Interviewer: The target is a Zf-HC2 domain-containing protein from Saccharopolyspora, possibly just one domain of it, and the binder is a nanobody, numbered sequentially along its chain.

Target sequence: MYPFHWVPANGRRHASLDKRPWGNAYPSGMVVNTLCSQEVVADATREAWLWTTCDDCNAEARRVAEAVQGAPRLSV

Starting nanobody: DVQLVESGGGLVQPGGSLRLSCAASGFTFSIYLMGWFRQAPGKEREFIGAIRSSGSSTYYAVSEKGRFTISRDNSKNTLYLQMNSLRPEDTAVYYCAALIRDFGGGRQLYLLYWGQGTLVTVSS

A model of the two together, with the target as the first chain:
Amino acid sequence: MYPFHWVPANGRRHASLDKRPWGNAYPSGMVVNTLCSQEVVADATREAWLWTTCDDCNAEARRVAEAVQGAPRLSV
Amino acid sequence: DVQLVESGGGLVQPGGSLRLSCAASGFTFSIYLMGWFRQAPGKEREFIGAIRSSGSSTYYAVSEKGRFTISRDNSKNTLYLQMNSLRPEDTAVYYCAALIRDFGGGRQLYLLYWGQGTLVTVSS
């Protein structure tokens, strides 16, 4: 499972480290902080998932996915 | 090149206070959960606490409740640890870290990046 989640907003698909309230999606209208350092309002419509990927979010998401492979875990 | 550089450690008497700083570069500091852990000689790494990317909430290990305060200044890419009422058992190397939640398990964090540490010695 990846440590981030995709969220459509403002004509792009963004990525976020924010916790999803129901585990599977950010509901429409939820304010989400993105890996490209934006505060966006989620759009969970089927059509919004067809938007292009935010390049800055994609670059940071790839970095995070690579860096967590083999990373130590810490119990809180 | 990612860097986390801790500073502010030193020798302090029991009951004293110290403020540690952590300067971050090479990554977007403002989007990450940041935290502190420490390691004393002969002991395992010990989580101290973490602060959300916005600075809006913090949580601390039960053992550190009430003596330590974590804060951050995203405009300066800097994380802070205020330590009060220091005791000899607080003697350790203190590390700052960028942390990622593990969404598959609830109570675990990935240690994504961490610094070389700053030594805090609490002794008479």
């Amino acid at each position: 499972m990846y440590p981030f989640h995709w969220v459509p907003a403002n004509g792009r698909r963004h990525a976020s480290l924010d916790k999803r309230p129901w585990g599977n999606a950010y509901p429409s209208g939820m304010v989400v902080n993105t890996l490209c350092s934006q505060e966006v309002v989620a759009d969970a419509t089927r059509e919004a998932w067809l938007w292009t990927t935010c390049d800055d979010c994609n670059a940071e998401a790839r970095r995070v996915a690579e860096a967590v492979q083999g990373a130590p875990r810490l119990s809180v | 090149d990612v860097q986390l550089v801790e500073s502010g450690g030193g020798l302090v008497q029991p009951g004293g206070s110290l403020r540690l700083s952590c300067a971050a570069s090479g990554f977007t500091f403002s989007i990450y959960l940041m935290g502190w852990f420490r390691q004393a000689p002969g002991k395992e790494r010990e989580f101290i606490g973490a602060i959300r990317s916005s600075g809006s909430s913090t949580y601390y290990a039960v053992s550190e409740k009430g003596r330590f305060t974590i804060s951050r200044d995203n405009s300066k890419n800097t994380l802070y640890l205020q330590m009060n009422s220091l005791r000899p058992e607080d003697t350790a190397v203190y590390y700052c870290a960028a942390l990622i939640r593990d969404f598959g398990g609830g109570r675990q964090l990935y240690l994504l990046y961490w610094g070389q540490g700053t030594l805090v010695t609490v002794s008479s």

Where do they meet?

Designer: The nanobody's CDR1 loop sits by target Leu35, Ser37 and Glu60. Its CDR3 loop reaches target Pro3, Leu17 and the helix bearing Val68, then pairs with the target's tail, Pro72 to Val76. All structures and outcomes here are computed predictions, unconfirmed by experiment.

Interviewer: Each round is compared with the parent, the best design so far. What does p.Asp102Ser do?

Designer: Asp102 in CDR3 forms a salt bridge with target Arg73. The mutation leaves predicted binding essentially unchanged. Serine finds no stable partner, so the bridge seems dispensable.

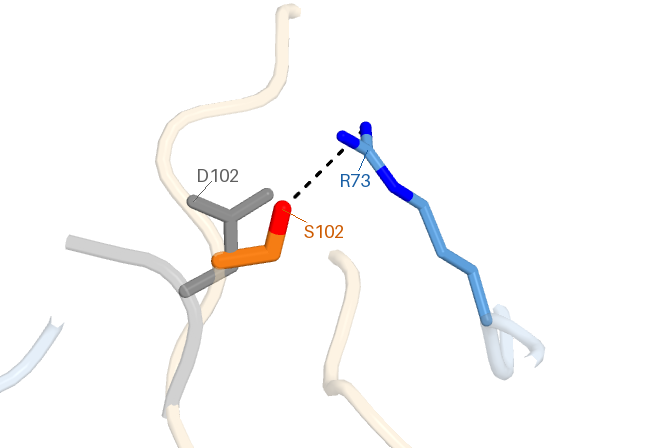
Binder p.Asp102Ser beside target Arg73, with the old side chain gray, the new one orange and the target blue. These views use one predicted model apiece and draw its polar contacts as dashes; only those that persist from model to model count as bonds in the text.

Interviewer: And p.Phe103Tyr?

Designer: Phe103 in CDR3 rests against target Pro3 and His5. Tyrosine is predicted to boost binding and joins the parent. Its ring lies against target Lys19 instead, perhaps because the hydroxyl suits more polar surroundings, and binder Leu112 gains contact with target Val68.

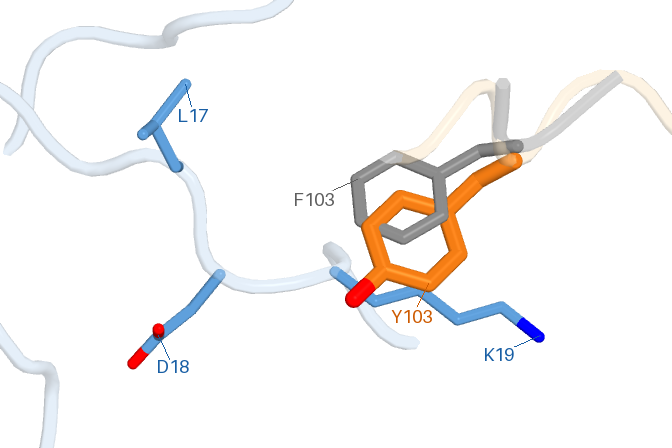
Binder p.Phe103Tyr with target Leu17, Asp18 and Lys19.

Interviewer: What about p.Ser30Tyr + p.Tyr103Ile?

Designer: Ser30 in CDR1 hydrogen-bonds to target Ser37, while binder Tyr103 has that lysine contact. The pair underperforms badly in silico. The new tyrosine bonds to target Asn33, and the isoleucine moves to target Tyr2, Pro3 and His5. Either change of partners could be responsible.

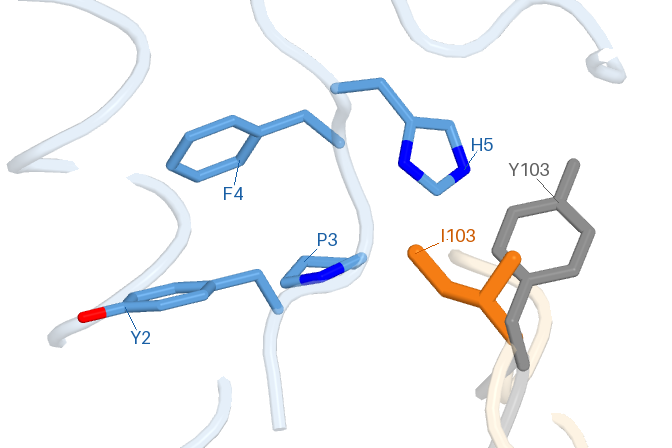
Binder p.Tyr103Ile with target Tyr2 through His5.

Interviewer: How does p.Gln108Pro + p.Leu111Ile fare?

Designer: In CDR3, Gln108 leans on target Arg73, and Leu111 meets target Pro72 through packing and a backbone hydrogen bond. The combination is predicted to diminish binding sharply, and the nanobody cannot be placed reliably. Proline may distort the backbone that follows the tail, though this round cannot separate the mutations.

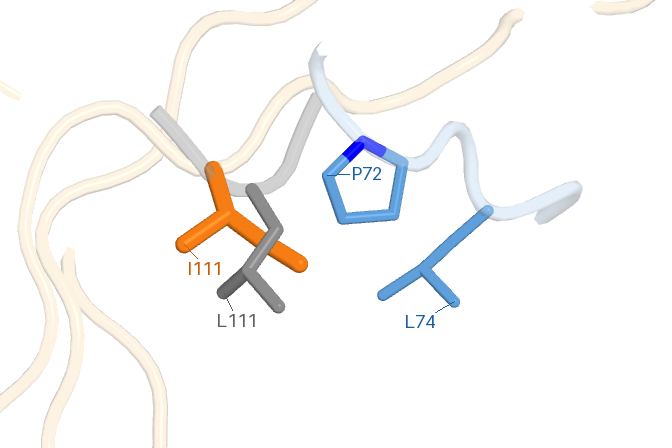
Binder p.Leu111Ile with target Pro72 and Leu74.

Interviewer: What happens with p.Ile100Arg + p.Leu112Phe?

Designer: Both CDR3 residues cover nonpolar surface: Ile100 touches target Pro3, Leu17 and Val64, and Leu112 touches target Ala67 and Val68. In silico, the variant greatly underperforms the parent, with no dependable arrangement of the complex. A buried charge or an oversized ring could explain it.

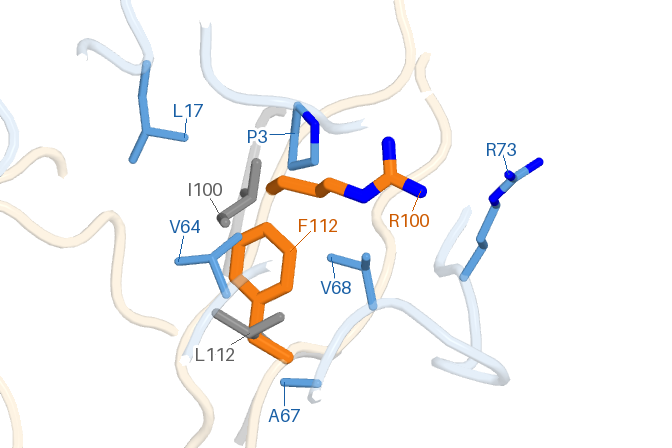
Binder p.Ile100Arg + p.Leu112Phe with target Pro3, Leu17, Val64, Ala67 and Val68.

Interviewer: And p.Gln108Tyr + p.Tyr110Asp?

Designer: Binder Gln108 and Tyr110 both lie against target Arg73, and the tyrosine also hydrogen-bonds to it. Replacing them is predicted to diminish binding severely. The new contacts are uncertain, but aspartate, despite its complementary charge, probably cannot replace a broad aromatic surface.

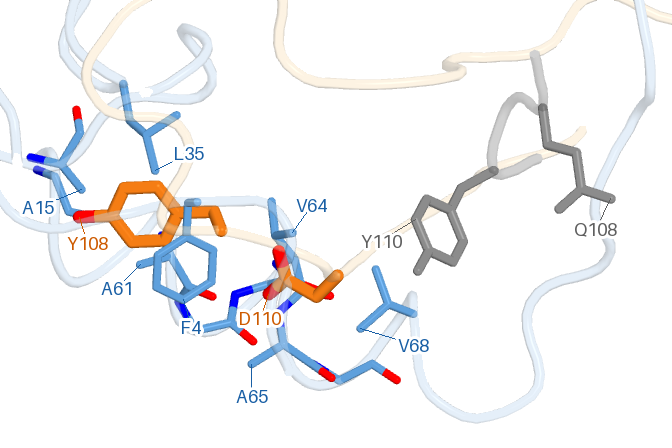
Binder p.Gln108Tyr + p.Tyr110Asp with target residues including Phe4, Val64 and Val68.

Interviewer: What does p.Leu99Arg do?

Designer: Leu99 in CDR3 only grazes target Leu74. Arginine underperforms by a wide margin in silico, leaving the binding geometry unresolved. So slight a contact hardly explains that; perhaps leucine supports the loop's shape.

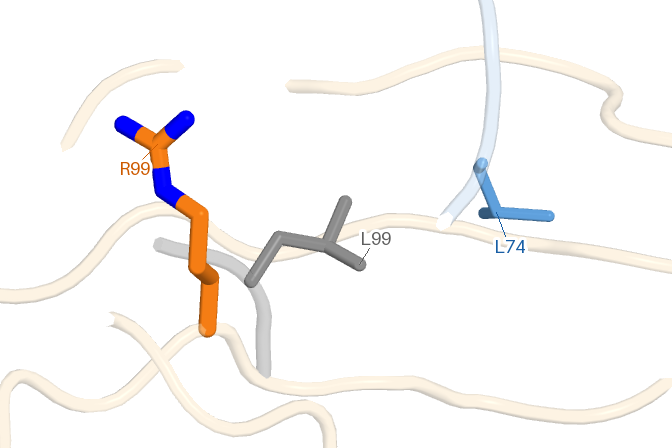
Binder p.Leu99Arg with target Leu74.

Interviewer: How about p.Phe27Asn + p.Leu109Ser?

Designer: Phe27 in CDR1 brushes target Glu60 and Arg63. Leu109 in CDR3 pairs its backbone with target Leu74 and touches target Val76. Together the mutations are predicted to diminish binding steeply, and no trustworthy placement emerges. Smaller polar residues may remove support within CDR1, packing against the tail, or both.

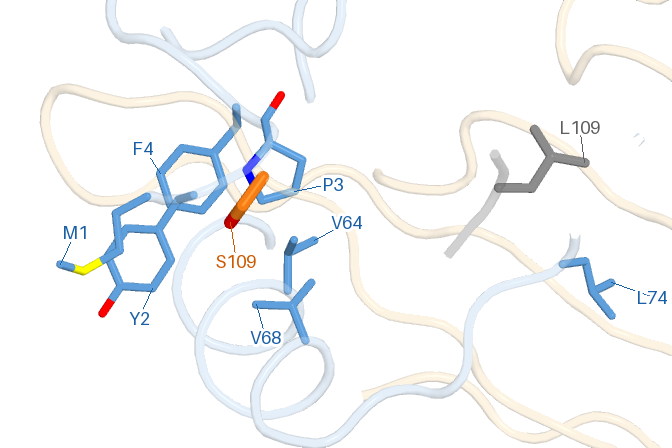
Binder p.Leu109Ser with target residues including Pro3, Val68 and Leu74.

Interviewer: What comes of p.Arg52Ser + p.Arg107Ser?

Designer: Arg52 in CDR2 has no lasting target contact, and Arg107 in CDR3 shares a backbone hydrogen bond with target Val76. This variant outperforms the parent in silico and replaces it. Binder Ser52 remains unengaged, while Ser107 keeps the bond and also nestles against that valine. Less bulk or less positive charge may help, but neither mutation can be credited alone.

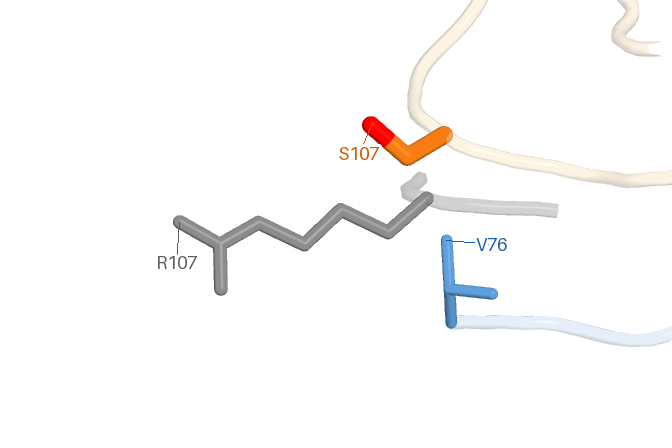
Binder p.Arg107Ser with target Val76.

Interviewer: And p.Ile100Leu?

Designer: In this parent, binder Ile100 touches target Pro3 and Leu17. Leucine is predicted to diminish binding. It keeps target Leu17 but trades Pro3 for Val64, and binder Tyr110 loses its own contact with that proline. Shape apparently matters here as well as hydrophobicity, with isoleucine's branch near the backbone fitting better.

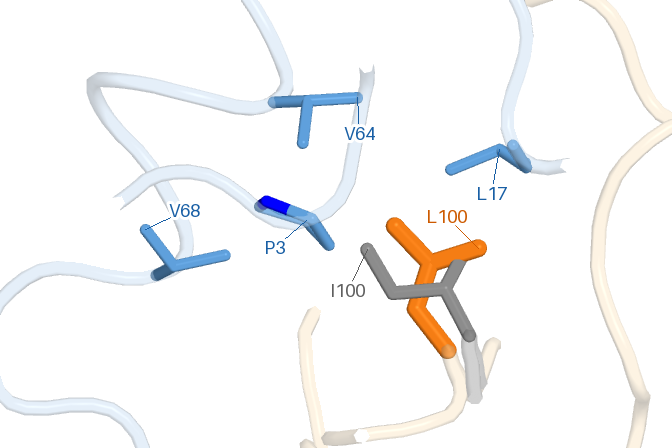
Binder p.Ile100Leu with target Pro3, Leu17, Val64 and Val68.

Interviewer: What about p.Thr28Asn + p.Tyr103Gln?

Designer: Thr28 in CDR1 hydrogen-bonds to target Glu60 through backbone and side chain, and binder Tyr103 rests on target Lys19. The pair underperforms heavily in silico. The asparagine bonds instead to target Ser37 and the Leu35 backbone, and the glutamine to the backbones of target Pro3 and Leu17. These bonds may be poor compensation for losing either original contact.

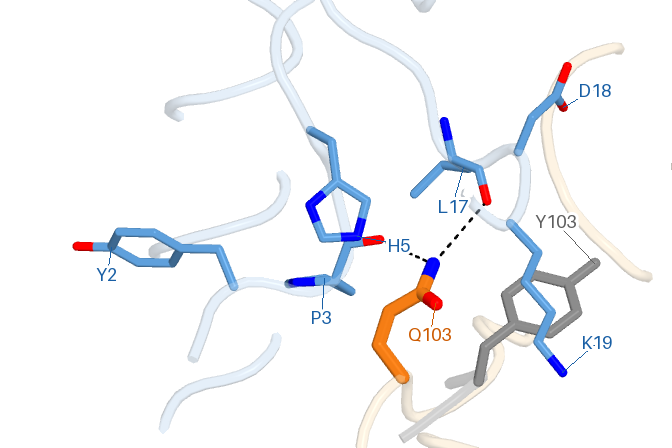
Binder p.Tyr103Gln with target Pro3, His5, Leu17 and Lys19.

Interviewer: How does p.Gly105Asp + p.Leu111Ile compare?

Designer: In CDR3, Gly105 has no regular partner, while Leu111 lies along target Pro72, Arg73 and Leu74. These mutations are predicted to boost binding, and both carry forward. Binder Asp105 takes over from Asp102 in the salt bridge with target Arg73. The isoleucine keeps the backbone bond to target Pro72 and touches both it and Leu74. Better charge placement or better packing could contribute. Isoleucine's acceptance here also points to proline as the likelier problem in p.Gln108Pro + p.Leu111Ile.

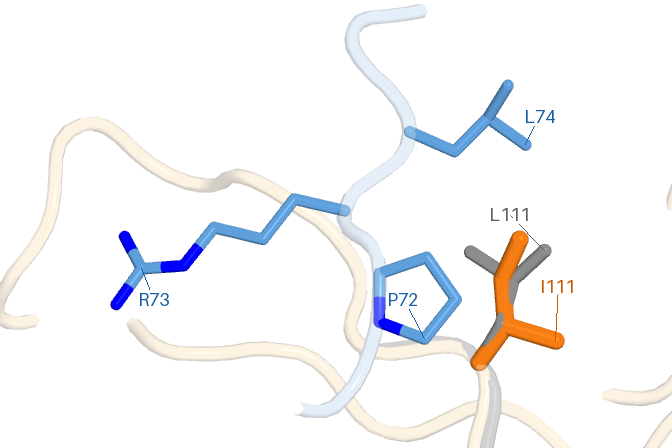
Binder p.Leu111Ile with target Pro72, Arg73 and Leu74.

Interviewer: What does p.Tyr32Ile do?

Designer: Tyr32 in CDR1 presses against target Glu60 and hydrogen-bonds to it. Isoleucine drastically underperforms in silico, giving no reliable complex. It lacks both the reach and the hydroxyl that probably engage the carboxylate.

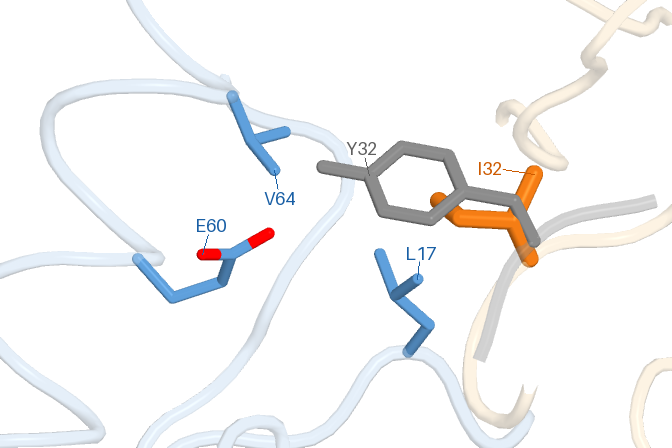
Binder p.Tyr32Ile with target Leu17, Glu60 and Val64.

Interviewer: And p.Ile31Tyr + p.Leu109Tyr?

Designer: Ile31 in CDR1 fits among target Leu35, Ser37 and Glu60, and binder Leu109 lies against target Leu74 and Val76. The tyrosines are predicted to diminish binding greatly. Their contacts cannot be assigned with confidence, but either ring may be too large for its space.

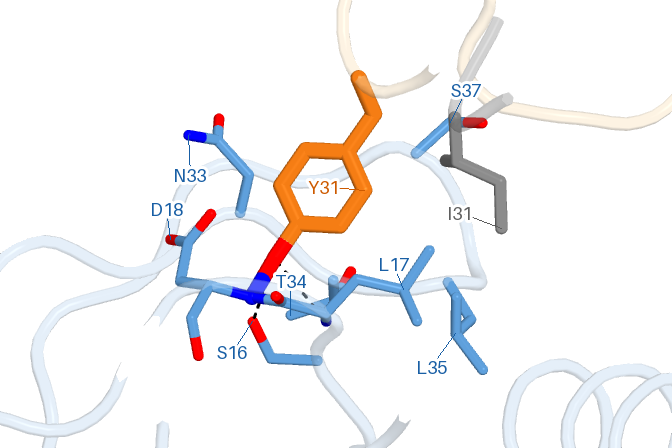
Binder p.Ile31Tyr with target residues including Leu17, Leu35 and Ser37.

Interviewer: What about p.Gln108Tyr alone?

Designer: Binder Gln108 now hydrogen-bonds to target Arg73 and Ser75. The variant roughly matches the parent in silico and is not kept. Tyrosine still leans on the arginine without those bonds, and binder Asp105 loses its salt bridge, so neither interaction looks essential. This tolerance suggests that aspartate caused the drop with p.Gln108Tyr + p.Tyr110Asp, although the parent differs.

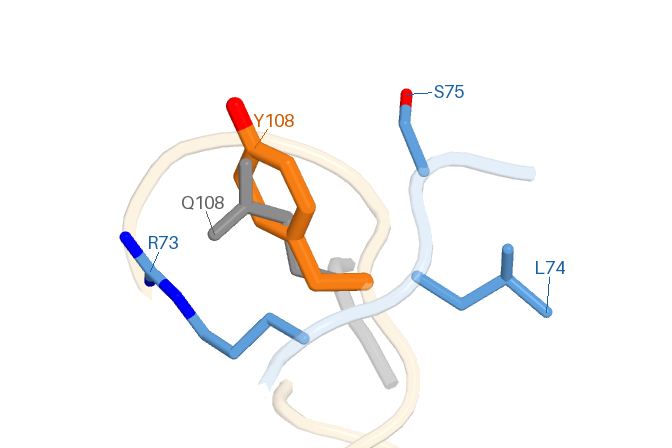
Binder p.Gln108Tyr with target Arg73, Leu74 and Ser75.

Interviewer: And p.Tyr103Gln alone?

Designer: Binder Tyr103 still sits against target Lys19. Glutamine underperforms in silico. It again bonds to the backbones of target Pro3 and Leu17 and leaves the lysine. Phenylalanine and isoleucine also settle by that proline, so holding the lysine contact may take both ring and hydroxyl.

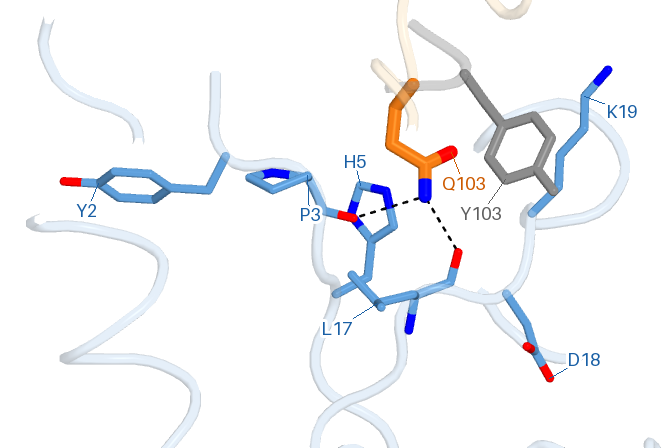
Binder p.Tyr103Gln with target Pro3, Leu17, Asp18 and Lys19.

Interviewer: Which design ranks highest overall?

Designer: The one carrying p.Arg52Ser + p.Phe103Tyr + p.Gly105Asp + p.Arg107Ser + p.Leu111Ile. It far outperforms the starting nanobody in silico, and its interface is predicted with confidence.

Its sequence: DVQLVESGGGLVQPGGSLRLSCAASGFTFSIYLMGWFRQAPGKEREFIGAISSSGSSTYYAVSEKGRFTISRDNSKNTLYLQMNSLRPEDTAVYYCAALIRDYGDGSQLYILYWGQGTLVTVSS

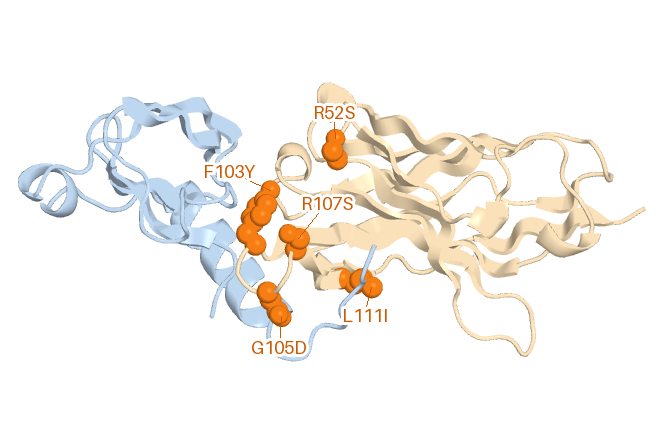
The whole final complex, with the target pale blue, the binder pale orange and side chains that differ from the start as orange spheres.

Interviewer: So what does this target want from a binder?

Designer: The predictions favor a CDR3 that pairs backbone to backbone with the target's tail. Aliphatic side chains at binder positions 109 and 111 cover target Pro72, Leu74 and Val76, helped by binder Phe47 and Tyr59, while binder Tyr110 lies against target Val68 and Arg73.

Elsewhere in CDR3, they favor isoleucine at 100 against target Pro3 and Leu17, tyrosine at 103 against target Lys19, and leucine at 99, with Leu112 covering the target helix. In CDR1, the hydroxyls of Thr28 and Tyr32 engage target Glu60 beside a compact Ile31, with the clearest evidence for Tyr32. Serines at binder positions 52 and 107 are favored as a pair, as is Asp105 with Ile111, while positions 102 and 108 allow some variation.

The predictions argue against arginine at binder position 99, leucine at 100, and giving up the tyrosine at 32 or 103. Less directly, paired mutations warn against proline in the stretch that follows the tail, and against putting charge, small polar groups or larger rings where nonpolar side chains already fit.